Student: The target is a glutamine amidotransferase domain-containing protein from the FCB group.

Its sequence: MAVFPGGFPRVLILDYSVDRSEGPLFSKYVPSGSEAIVSSVFSGDGIPSASSFSHVMHTGSSLSICVDADFVPEAAGIVEECVGLGIPQVGVCYGHQLLCRALLGPEAVGRCPEGIEAGWMDVDMMGSGLKIPGASGRVRVLQSHFDRVEAVPAGAEIVASNGHTRIQAFVDGSRRLMGFQFHPEFDREDGNNMFRRDRELLEVNGIDVDEVLAGGPSIDTGAVFFGYFFGGRWFHR

The starting nanobody, numbered sequentially along the chain: QVQLQESGGGLVQAGGSLRLSCAVSGINFKFLQMYWYRQAPGKQRELVAIIDSRDGTNYADSAKGRFTISRDNTKNTVYLQMDNLKPEDTAVYYCNAVDWTGQYWGQGTQVTVSS

Predicted structure:
Amino acid sequence: MAVFPGGFPRVLILDYSVDRSEGPLFSKYVPSGSEAIVSSVFSGDGIPSASSFSHVMHTGSSLSICVDADFVPEAAGIVEECVGLGIPQVGVCYGHQLLCRALLGPEAVGRCPEGIEAGWMDVDMMGSGLKIPGASGRVRVLQSHFDRVEAVPAGAEIVASNGHTRIQAFVDGSRRLMGFQFHPEFDREDGNNMFRRDRELLEVNGIDVDEVLAGGPSIDTGAVFFGYFFGGRWFHR
Amino acid sequence: QVQLQESGGGLVQAGGSLRLSCAVSGINFKFLQMYWYRQAPGKQRELVAIIDSRDGTNYADSAKGRFTISRDNTKNTVYLQMDNLKPEDTAVYYCNAVDWTGQYWGQGTQVTVSS
């Protein structure tokens, strides 16, 4: 756990979801004894300065990272502020893409040329990702994305991949960044509820939803992946 | 051949109202995320409002409480109801549609608010 001024950890959760549903899912994984502050990028109050937080989490969104939204420059500013202050950050799906776009520009992200990846899908852990406690070499995770990361910052390590998307996760120990294209925050029930809600969209994209609903994650992905993020052994001190 | 056609712009006095429409063809409308943007002369284009495929909405601060985005999937149309208009709302308003196939823009409609 990183030490910060002012005592116990305070975690900023930047919620990029249009319906504001993602922030509460992330709050479940903030360590006990920590304060979680959920801030929607759609609220009128702007994005808080990172300087009073020990960690920042960037949620997913139904928005495309390839579409310019008014909050993107401000969010990119927070990403850069955190890097400068040494505040660890994790991004999930949209947030994963935002980290890379903020640091490398729009060319670091793009639309998936293979189309949507959606369902309970396998990713192959690699490199230092094989050291994540509770994650074996192949992990089944929730996927739901039309965009992906095409490039990570120089010196970052790709720690998960699959046939659809080369960069499924990355770790940058020097900038204290971690990103996941998949969604660790959904358990089987929450994930399958999302797939039922999206049935028609998935079926027009050729996905057999009944087959998806029979699946689920291979591990407690939220506990495993967010536990690794908060554990702090993945970055330089 | 995806087409987005805005309409409903025009000249209105401060405090007045306008309703913009954006009719969409050539794509399955019910899966679209729909956006309204605006661009005033000499300024960068800015987001005004979002409605996703599930009728979830969000607004820029300048629009909150005055503007309402809505959609009618039977008419393949998104709307922006603009109330209590101010001279600073003067801009070309663009609709924008996004789904897994890409991003699509309309040509824009001029809104002019006089004092």
């Amino acid at each position: 756990m990183a030490v910060f001024p002012g005592g116990f950890p305070r975690v900023l959760i930047l919620d990029y979801s249009v319906d504001r549903s993602e922030g509460p899912l992330f709050s479940k994984y903030v360590p006990s004894g920590s304060e979680a502050i959920v801030s929607s990028v759609f609220s009128g109050d702007g994005i808080p300065s990172a300087s009073s937080f020990s960690h920042v989490m960037h949620t997913g969104s139904s928005l495309s990272i390839c579409v310019d939204a008014d909050f993107v420059p401000e969010a990119a500013g927070i990403v850069e502020e955190c890097v400068g202050l040494g505040i660890p950050q994790v991004g999930v799906c949209y947030g994963h893409q935002l980290l890379c776009r903020a640091l490398l520009g729009p060319e670091a992200v793009g639309r998936c040329p293979e189309g949507i990846e959606a369902g309970w899908m396998d990713v192959d852990m690699m490199g230092s990702g094989l050291k994540i406690p509770g994650a074996s070499g192949r992990v089944r995770v929730l996927q739901s994305h039309f965009d992906r990361v095409e490039a990570v910052p120089a010196g970052a390590e790709i720690v998960a991949s699959n046939g659809h998307t080369r960069i499924q996760a990355f770790v940058d120990g020097s900038r204290r960044l971690m990103g996941f294209q998949f969604h660790p925050e959904f358990d089987r029930e929450d994930g399958n509820n999302m797939f039922r809600r999206d049935r028609e969209l998935l079926e027009v994209n050729g996905i057999d939803v009944d087959e998806v609903l029979a699946g689920g994650p291979s591990i407690d992905t939220g506990a495993v992946f967010f536990g690794y993020f908060f554990g702090g052994r993945w970055f330089h001190r | 051949q995806v087409q987005l056609q805005e309409s409903g712009g025009g000249l209105v006095q401060a405090g007045g109202s306008l309703r913009l429409s954006c009719a969409v063809s050539g794509i399955n409308f019910k899966f679209l995320q729909m956006y309204w943007y605006r661009q005033a002369p000499g300024k960068q284009r800015e987001l005004v409002a979002i409605i996703d495929s599930r009728d979830g909405t969000n607004y820029a601060d300048s629009a909150k409480g005055r503007f309402t985005i809505s959609r009618d999937n039977t008419k393949n149309t998104v709307y922006l109801q603009m109330d209590n208009l101010k001279p600073e709302d003067t801009a070309v308003y663009y609709c924008n549609a996004v789904d897994w196939t890409g991003q699509y823009w309309g040509q824009g409609t001029q809104v002019t608010v006089s004092s």

Tutor: All structures and effects on binding here are computed predictions, not measurements.

Student: What happens with W to L at position 100 and G to D at position 102 of the binder?

Tutor: This mutant ranks lower than the start, which remains the reference, our best design so far. In CDR3, W100 lies against the target's F146, L201 and N205, while G102 grazes its R111. Leucine may cover that largely hydrophobic patch less well, but the mutant cannot be placed reliably, so its contacts are unknown.

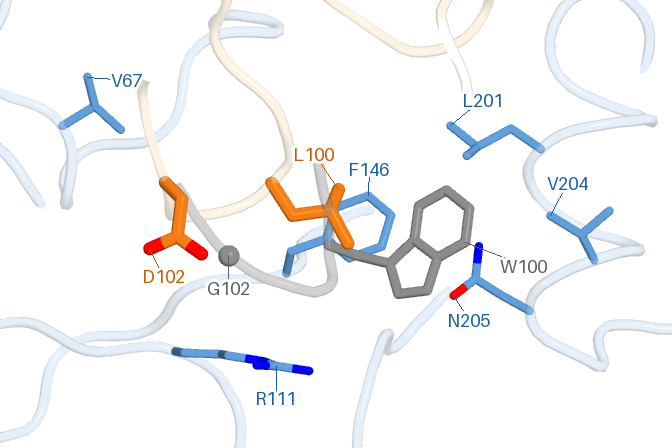
W to L at position 100 and G to D at position 102, old side chains gray and new ones orange, with target residues including R111, F146 and L201 in blue. Here and below, any dashes link polar atoms that lie close in one sampled model; only those that persist from model to model count as bonds in the text.

Student: How about Q to N at position 33 with W to A at position 100?

Tutor: The ranking is about the same, so the reference stays. In CDR1, N33 keeps glutamine's hydrogen bond to the backbone of target S62. A100 gives up target L201 and N205, but still touches F146 and bonds to R111 through its backbone. Binder D52 also gains a hydrogen bond to target S62, so gains may offset losses.

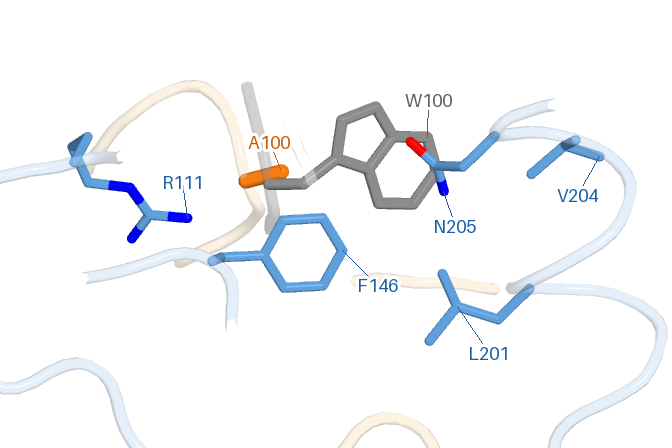
W to A at position 100, with target R111, F146, L201 and N205.

Student: And D to Y at position 52 with G to Q at position 102?

Tutor: It is predicted to bind far worse. D52, in CDR2, only brushes target V18 and S62. Both substitutions add bulk where there may be little room, but without a dependable model of the complex, that is a guess.

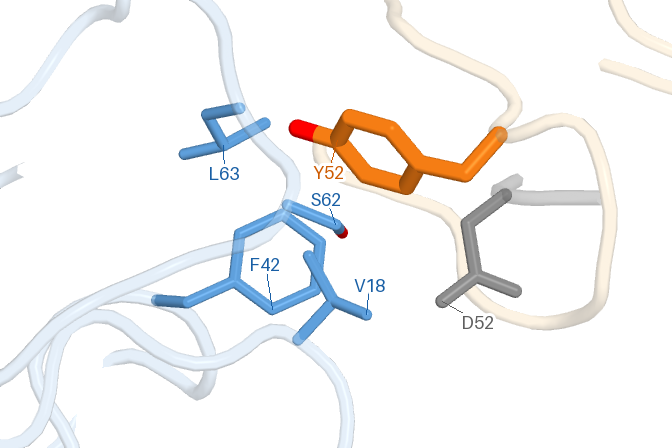
D to Y at position 52, with target V18, F42, S62 and L63.

Student: What about F to W at position 31 and N to Y at position 58?

Tutor: The modelled interaction hardly changes, and neither is kept. In CDR1, W31 covers the same helical target residues as phenylalanine: E200, L201 and V204. In CDR2, Y58 still meets target F42 but lacks asparagine's hydrogen bonds to R20 and the V18 backbone. Elsewhere, binder D52 gains a bond to target S62, while binder I50 loses target F42.

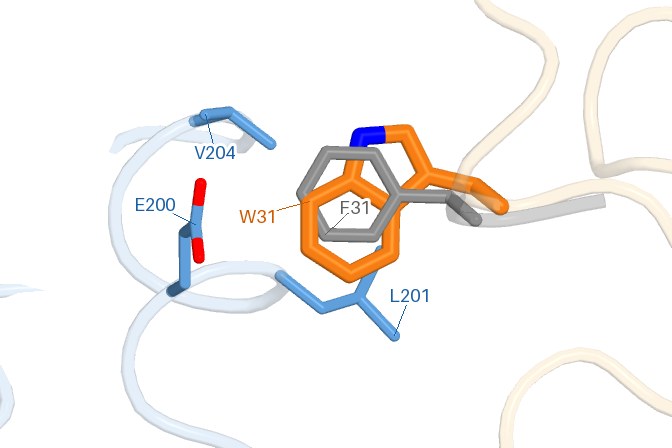
F to W at position 31, with target E200, L201 and V204.

Student: What do R to K at position 54 and T to R at position 101 do?

Tutor: Together they are expected to hurt. In CDR2, R54 forms a salt bridge with target D198 and a hydrogen bond to the R197 backbone; T101, in CDR3, has no lasting contact. Lysine keeps the charge but might not reproduce arginine's bonding geometry. The mutant's placement is too uncertain to tell.

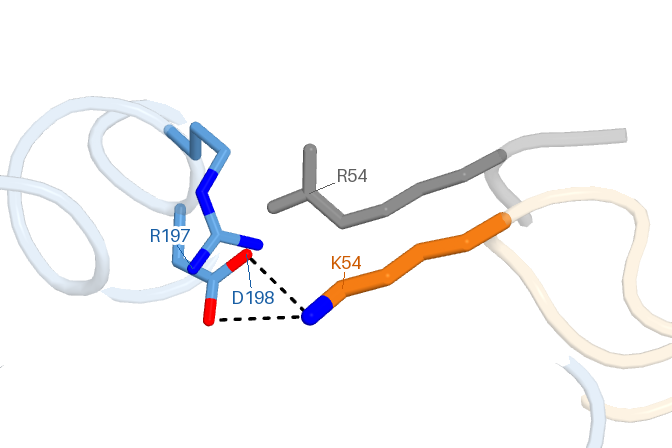
R to K at position 54, with target R197 and D198.

Student: And F to Y at position 31 with N to D at position 96?

Tutor: The modelled interaction gets weaker, and no trustworthy arrangement emerges. Tyrosine adds a hydroxyl to a ring that rested on target L201 and V204, while aspartate puts a charge where CDR3 skims target V67. Either could be costly beside hydrophobic side chains.

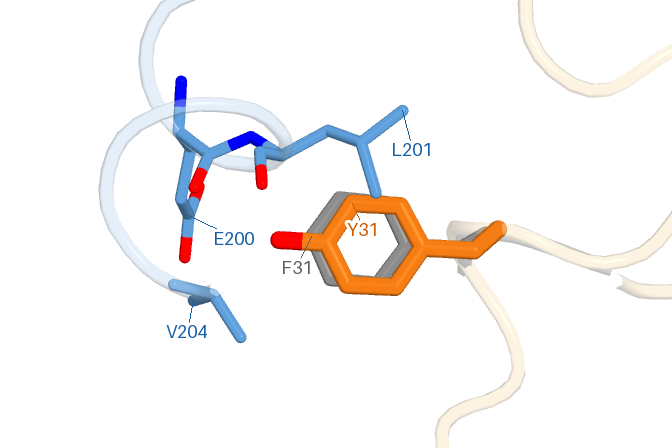
F to Y at position 31, with target E200, L201 and V204.

Student: How do I to V at position 50 and G to P at position 102 fare?

Tutor: They rank lower. I50, in CDR2, sits against target F42 and L63. Valine would fill less of that space, and proline could constrain CDR3, though the prediction is too unsure of the complex to show either effect.

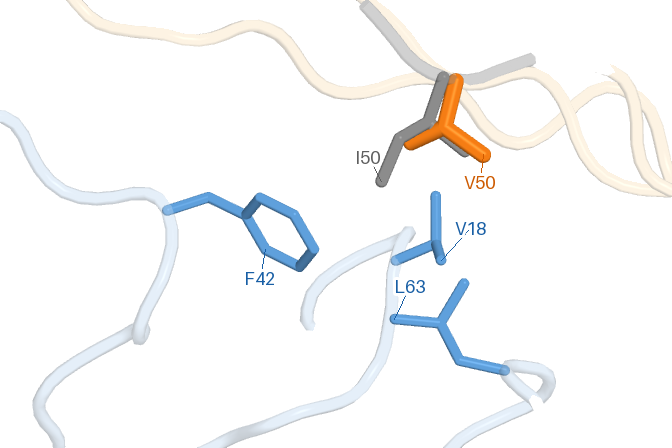
I to V at position 50, with target V18, F42 and L63.

Student: What about S to R at position 53 with R to Y at position 54?

Tutor: This mutant is predicted to bind better and becomes the reference. Where S53 had no stable partner, R53 makes a salt bridge with target D198 and touches L201. Y54 lies against target R197 and D198 and hydrogen-bonds to the latter. Moving the positive charge along CDR2 plausibly preserves the attraction to D198 while easing repulsion from R197.

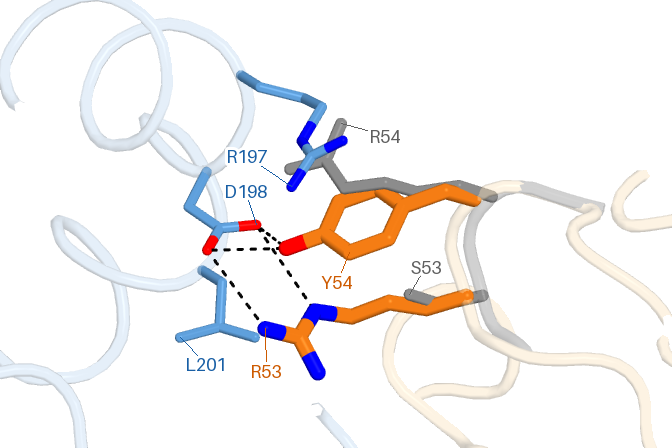
S to R at position 53 and R to Y at position 54, with target R197, D198 and L201.

Student: And V to D at position 98 with W to V at position 100?

Tutor: That pair ranks lower than the new reference. In CDR3, D98 keeps valine's contact with target V67 and adds a salt bridge to R111. V100 retains target F146 and R111, but loses tryptophan's reach to L201, V204 and N205, including a hydrogen bond to N205. That loss may outweigh the new charge pair.

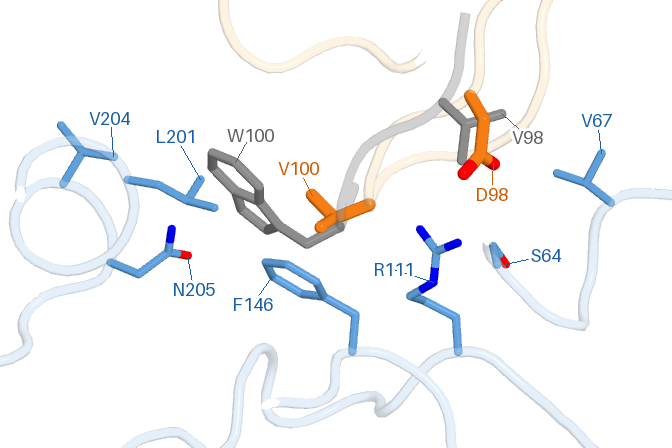
V to D at position 98 and W to V at position 100, with target V67, R111, F146 and N205.

Student: What comes of F to W at position 31 with G to R at position 102?

Tutor: Predicted binding is far worse, with no reliable placement. W31 appeared earlier in a mutant that held level, so suspicion falls on binder R102, which would bring bulk and positive charge close to target R111.

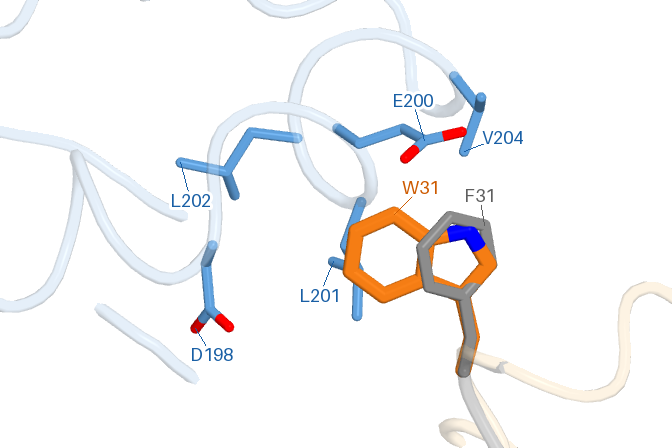
F to W at position 31, overlaid on the reference's pose, with target E200, L201 and V204.

Student: How about Q to N at position 33 and Q to G at position 103?

Tutor: The modelled interaction gets stronger, and both carry forward. Q33 touched and hydrogen-bonded to target S62 in the reference; the shorter N33 bonds to its backbone. At the end of CDR3, G103 loses glutamine's contact with target V67. These contacts do not readily explain the gain.

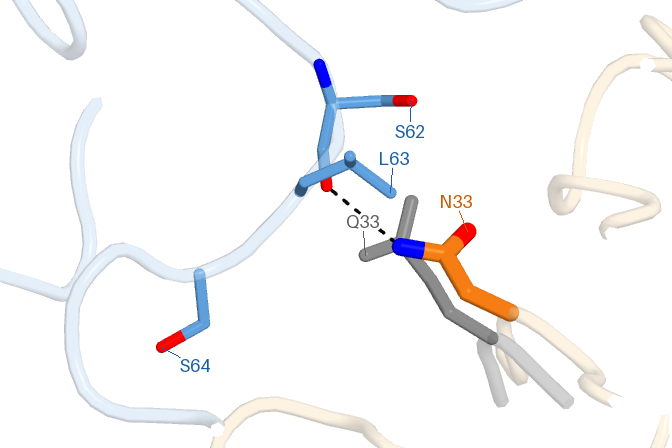
Q to N at position 33, with target S62, L63 and S64.

Student: And V to D at position 98 with G to Q at position 103?

Tutor: This ranks higher and is the new reference. D98 again adds a salt bridge to target R111 while keeping V67, this time with binder W100 intact. The restored Q103 touches target V67 and bonds to the C66 backbone, and binder Y35, I50 and D52 gain packing. This suggests that losing tryptophan caused the earlier setback with D98, although neither substitution is isolated here.

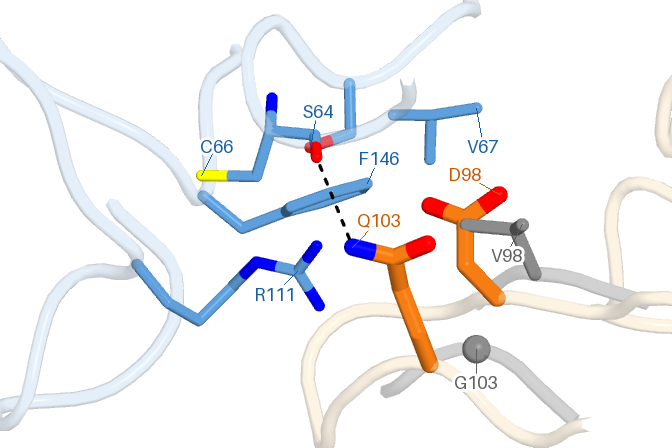
V to D at position 98 and G to Q at position 103, with target C66, V67 and R111.

Student: What about D to I at position 52 and G to H at position 102?

Tutor: They are expected to hurt badly. D52 now nestles against target V18 and S62 and hydrogen-bonds to the serine, which isoleucine's side chain cannot do. I52 only grazes S62, and H102 scarcely meets target R111. The binder shifts, losing the bonds from its N33 and Y37 to the target backbone at S62 and D68.

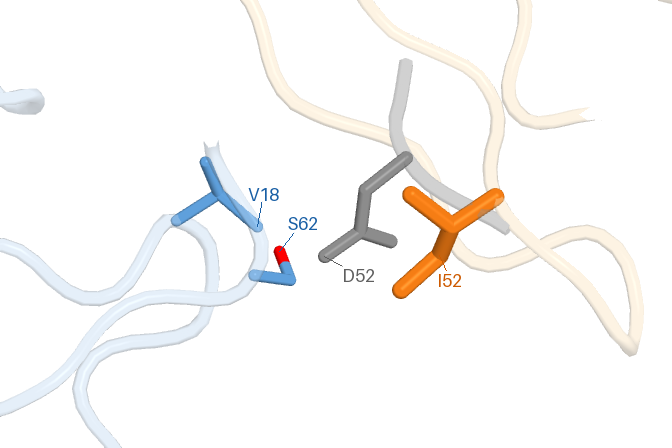
D to I at position 52, with target V18 and S62.

Student: What follows from N to I at position 28 and G to S at position 56?

Tutor: The pair is expected to help, and both enter the reference. Position 28, in CDR1, has no persistent contact either way. In CDR2, G56 only brushed target V18, whereas serine rests against V18 and D19. Binder G102 also gains a backbone hydrogen bond to target R111. Filling a small gap with serine is a plausible explanation, but I28 could contribute indirectly.

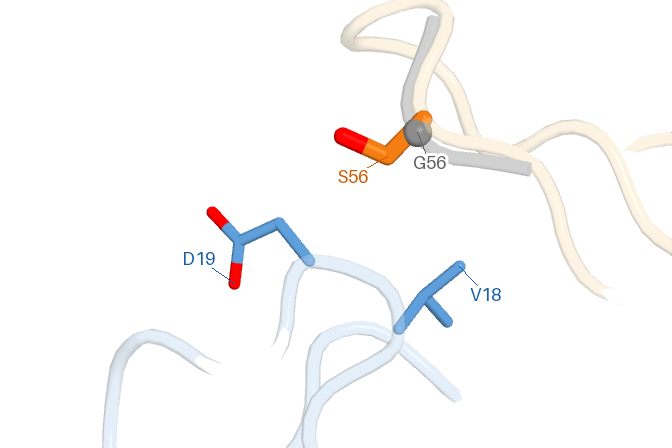
G to S at position 56, with target V18 and D19.

Student: And I to W at position 50 with G to D at position 102?

Tutor: The modelled interaction gets much weaker. I50 fitted among target V18, F42 and L63; tryptophan instead meets F42 and S43. D102 loses the backbone bond to target R111 and forms no salt bridge in return. The binder shifts, gaining some hydrogen bonds but separating its Y35 from target V67 and breaking its Y37 bond to D68. Either new side chain may be too large for its site.

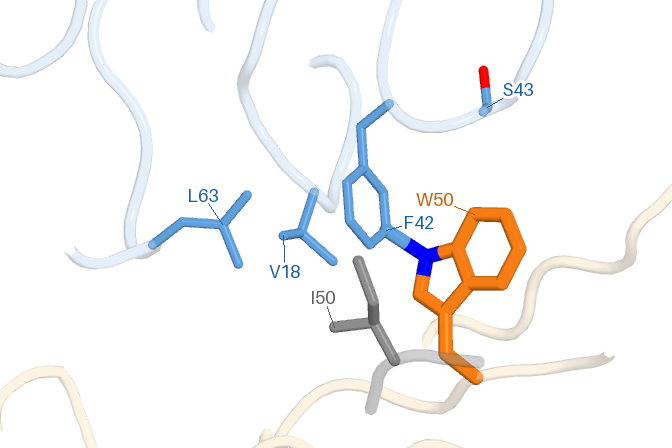
I to W at position 50, with target V18, F42, S43 and L63.

Student: How do N to K at position 33 and S to A at position 56 compare?

Tutor: They rank far lower. K33 still bonds to the backbone of target S62, while A56 keeps target D19 but loses V18. Binder D52 loses its packing against S62 and binder G102 its bond to R111, though binder R53 regains a salt bridge with D198 that had lapsed. A long, charged lysine may fit poorly here, but the contacts only partly explain so large a drop.

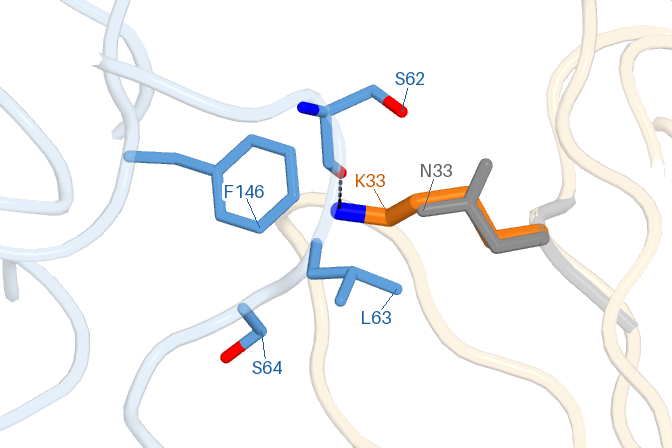
N to K at position 33, with target S62, L63, S64 and F146.

Student: What about Y to H at position 54 with N to Y at position 58?

Tutor: Predicted binding is essentially unchanged, so the reference stands. Like tyrosine, H54 touches target R197 and hydrogen-bonds to D198. Y58 keeps target F42 and trades a bond to the V18 backbone for one to D70. Binder R53 regains its salt bridge, while binder I50 and K64 lose target F42, so the changes may balance.

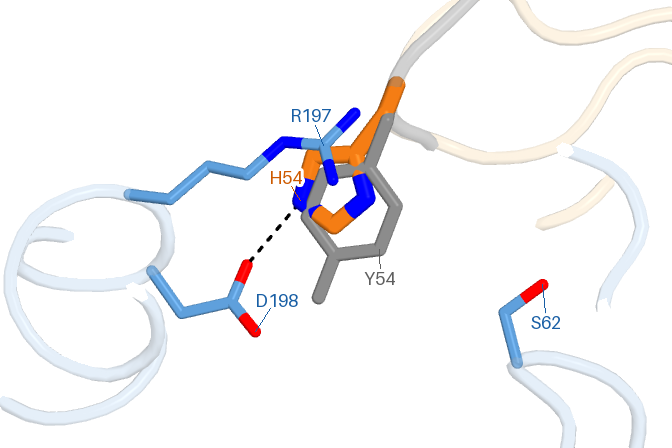
Y to H at position 54, with target S62, R197 and D198.

Student: Which design is best overall?

Tutor: The current reference, which ranks far higher than the start and has a confidently predicted interface. It carries N to I at position 28, Q to N at position 33, S to R at position 53, R to Y at position 54, G to S at position 56 and V to D at position 98.

Its sequence: QVQLQESGGGLVQAGGSLRLSCAVSGIIFKFLNMYWYRQAPGKQRELVAIIDRYDSTNYADSAKGRFTISRDNTKNTVYLQMDNLKPEDTAVYYCNADDWTGQYWGQGTQVTVSS

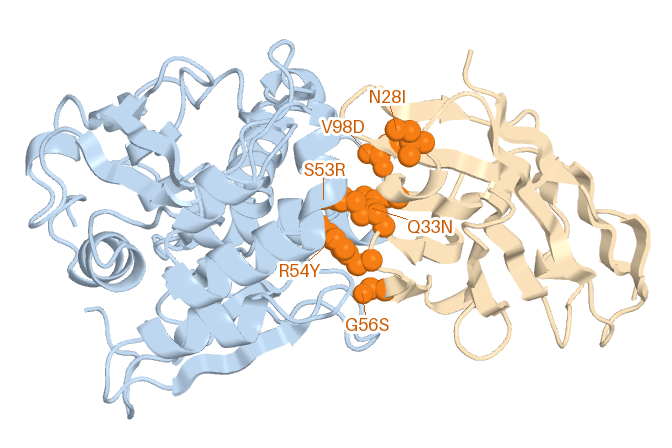
The whole final complex, with the target pale blue, the binder pale orange and side chains that differ from the start as orange spheres.

Student: So what does this target want from a binder?

Tutor: The substitutions come in pairs, so individual preferences are inferred. The predictions favor aromatic cover for the target helix around L201 and V204, supplied by binder F31 and W100, with the tryptophan also reaching F146 and N205. They favor a medium-sized hydrophobic residue, I50, against target V18, F42 and L63, and a small serine at position 56 beside target V18 and D19.

The preferred polar partners are short side chains, N33 and D52, for target S62, and an acidic D98 for target R111, which also bonds to the CDR3 backbone. Near target R197 and D198, arginine at position 53 with a hydrogen-bonding ring at position 54 ranks well.

The predictions argue against lysine at position 33, resizing I50, bulky replacements for D52 and shrinking W100, which at best breaks even. Most consistently, they favor keeping glycine at position 102: every mutant that replaces it ranks lower, whatever the new residue's charge.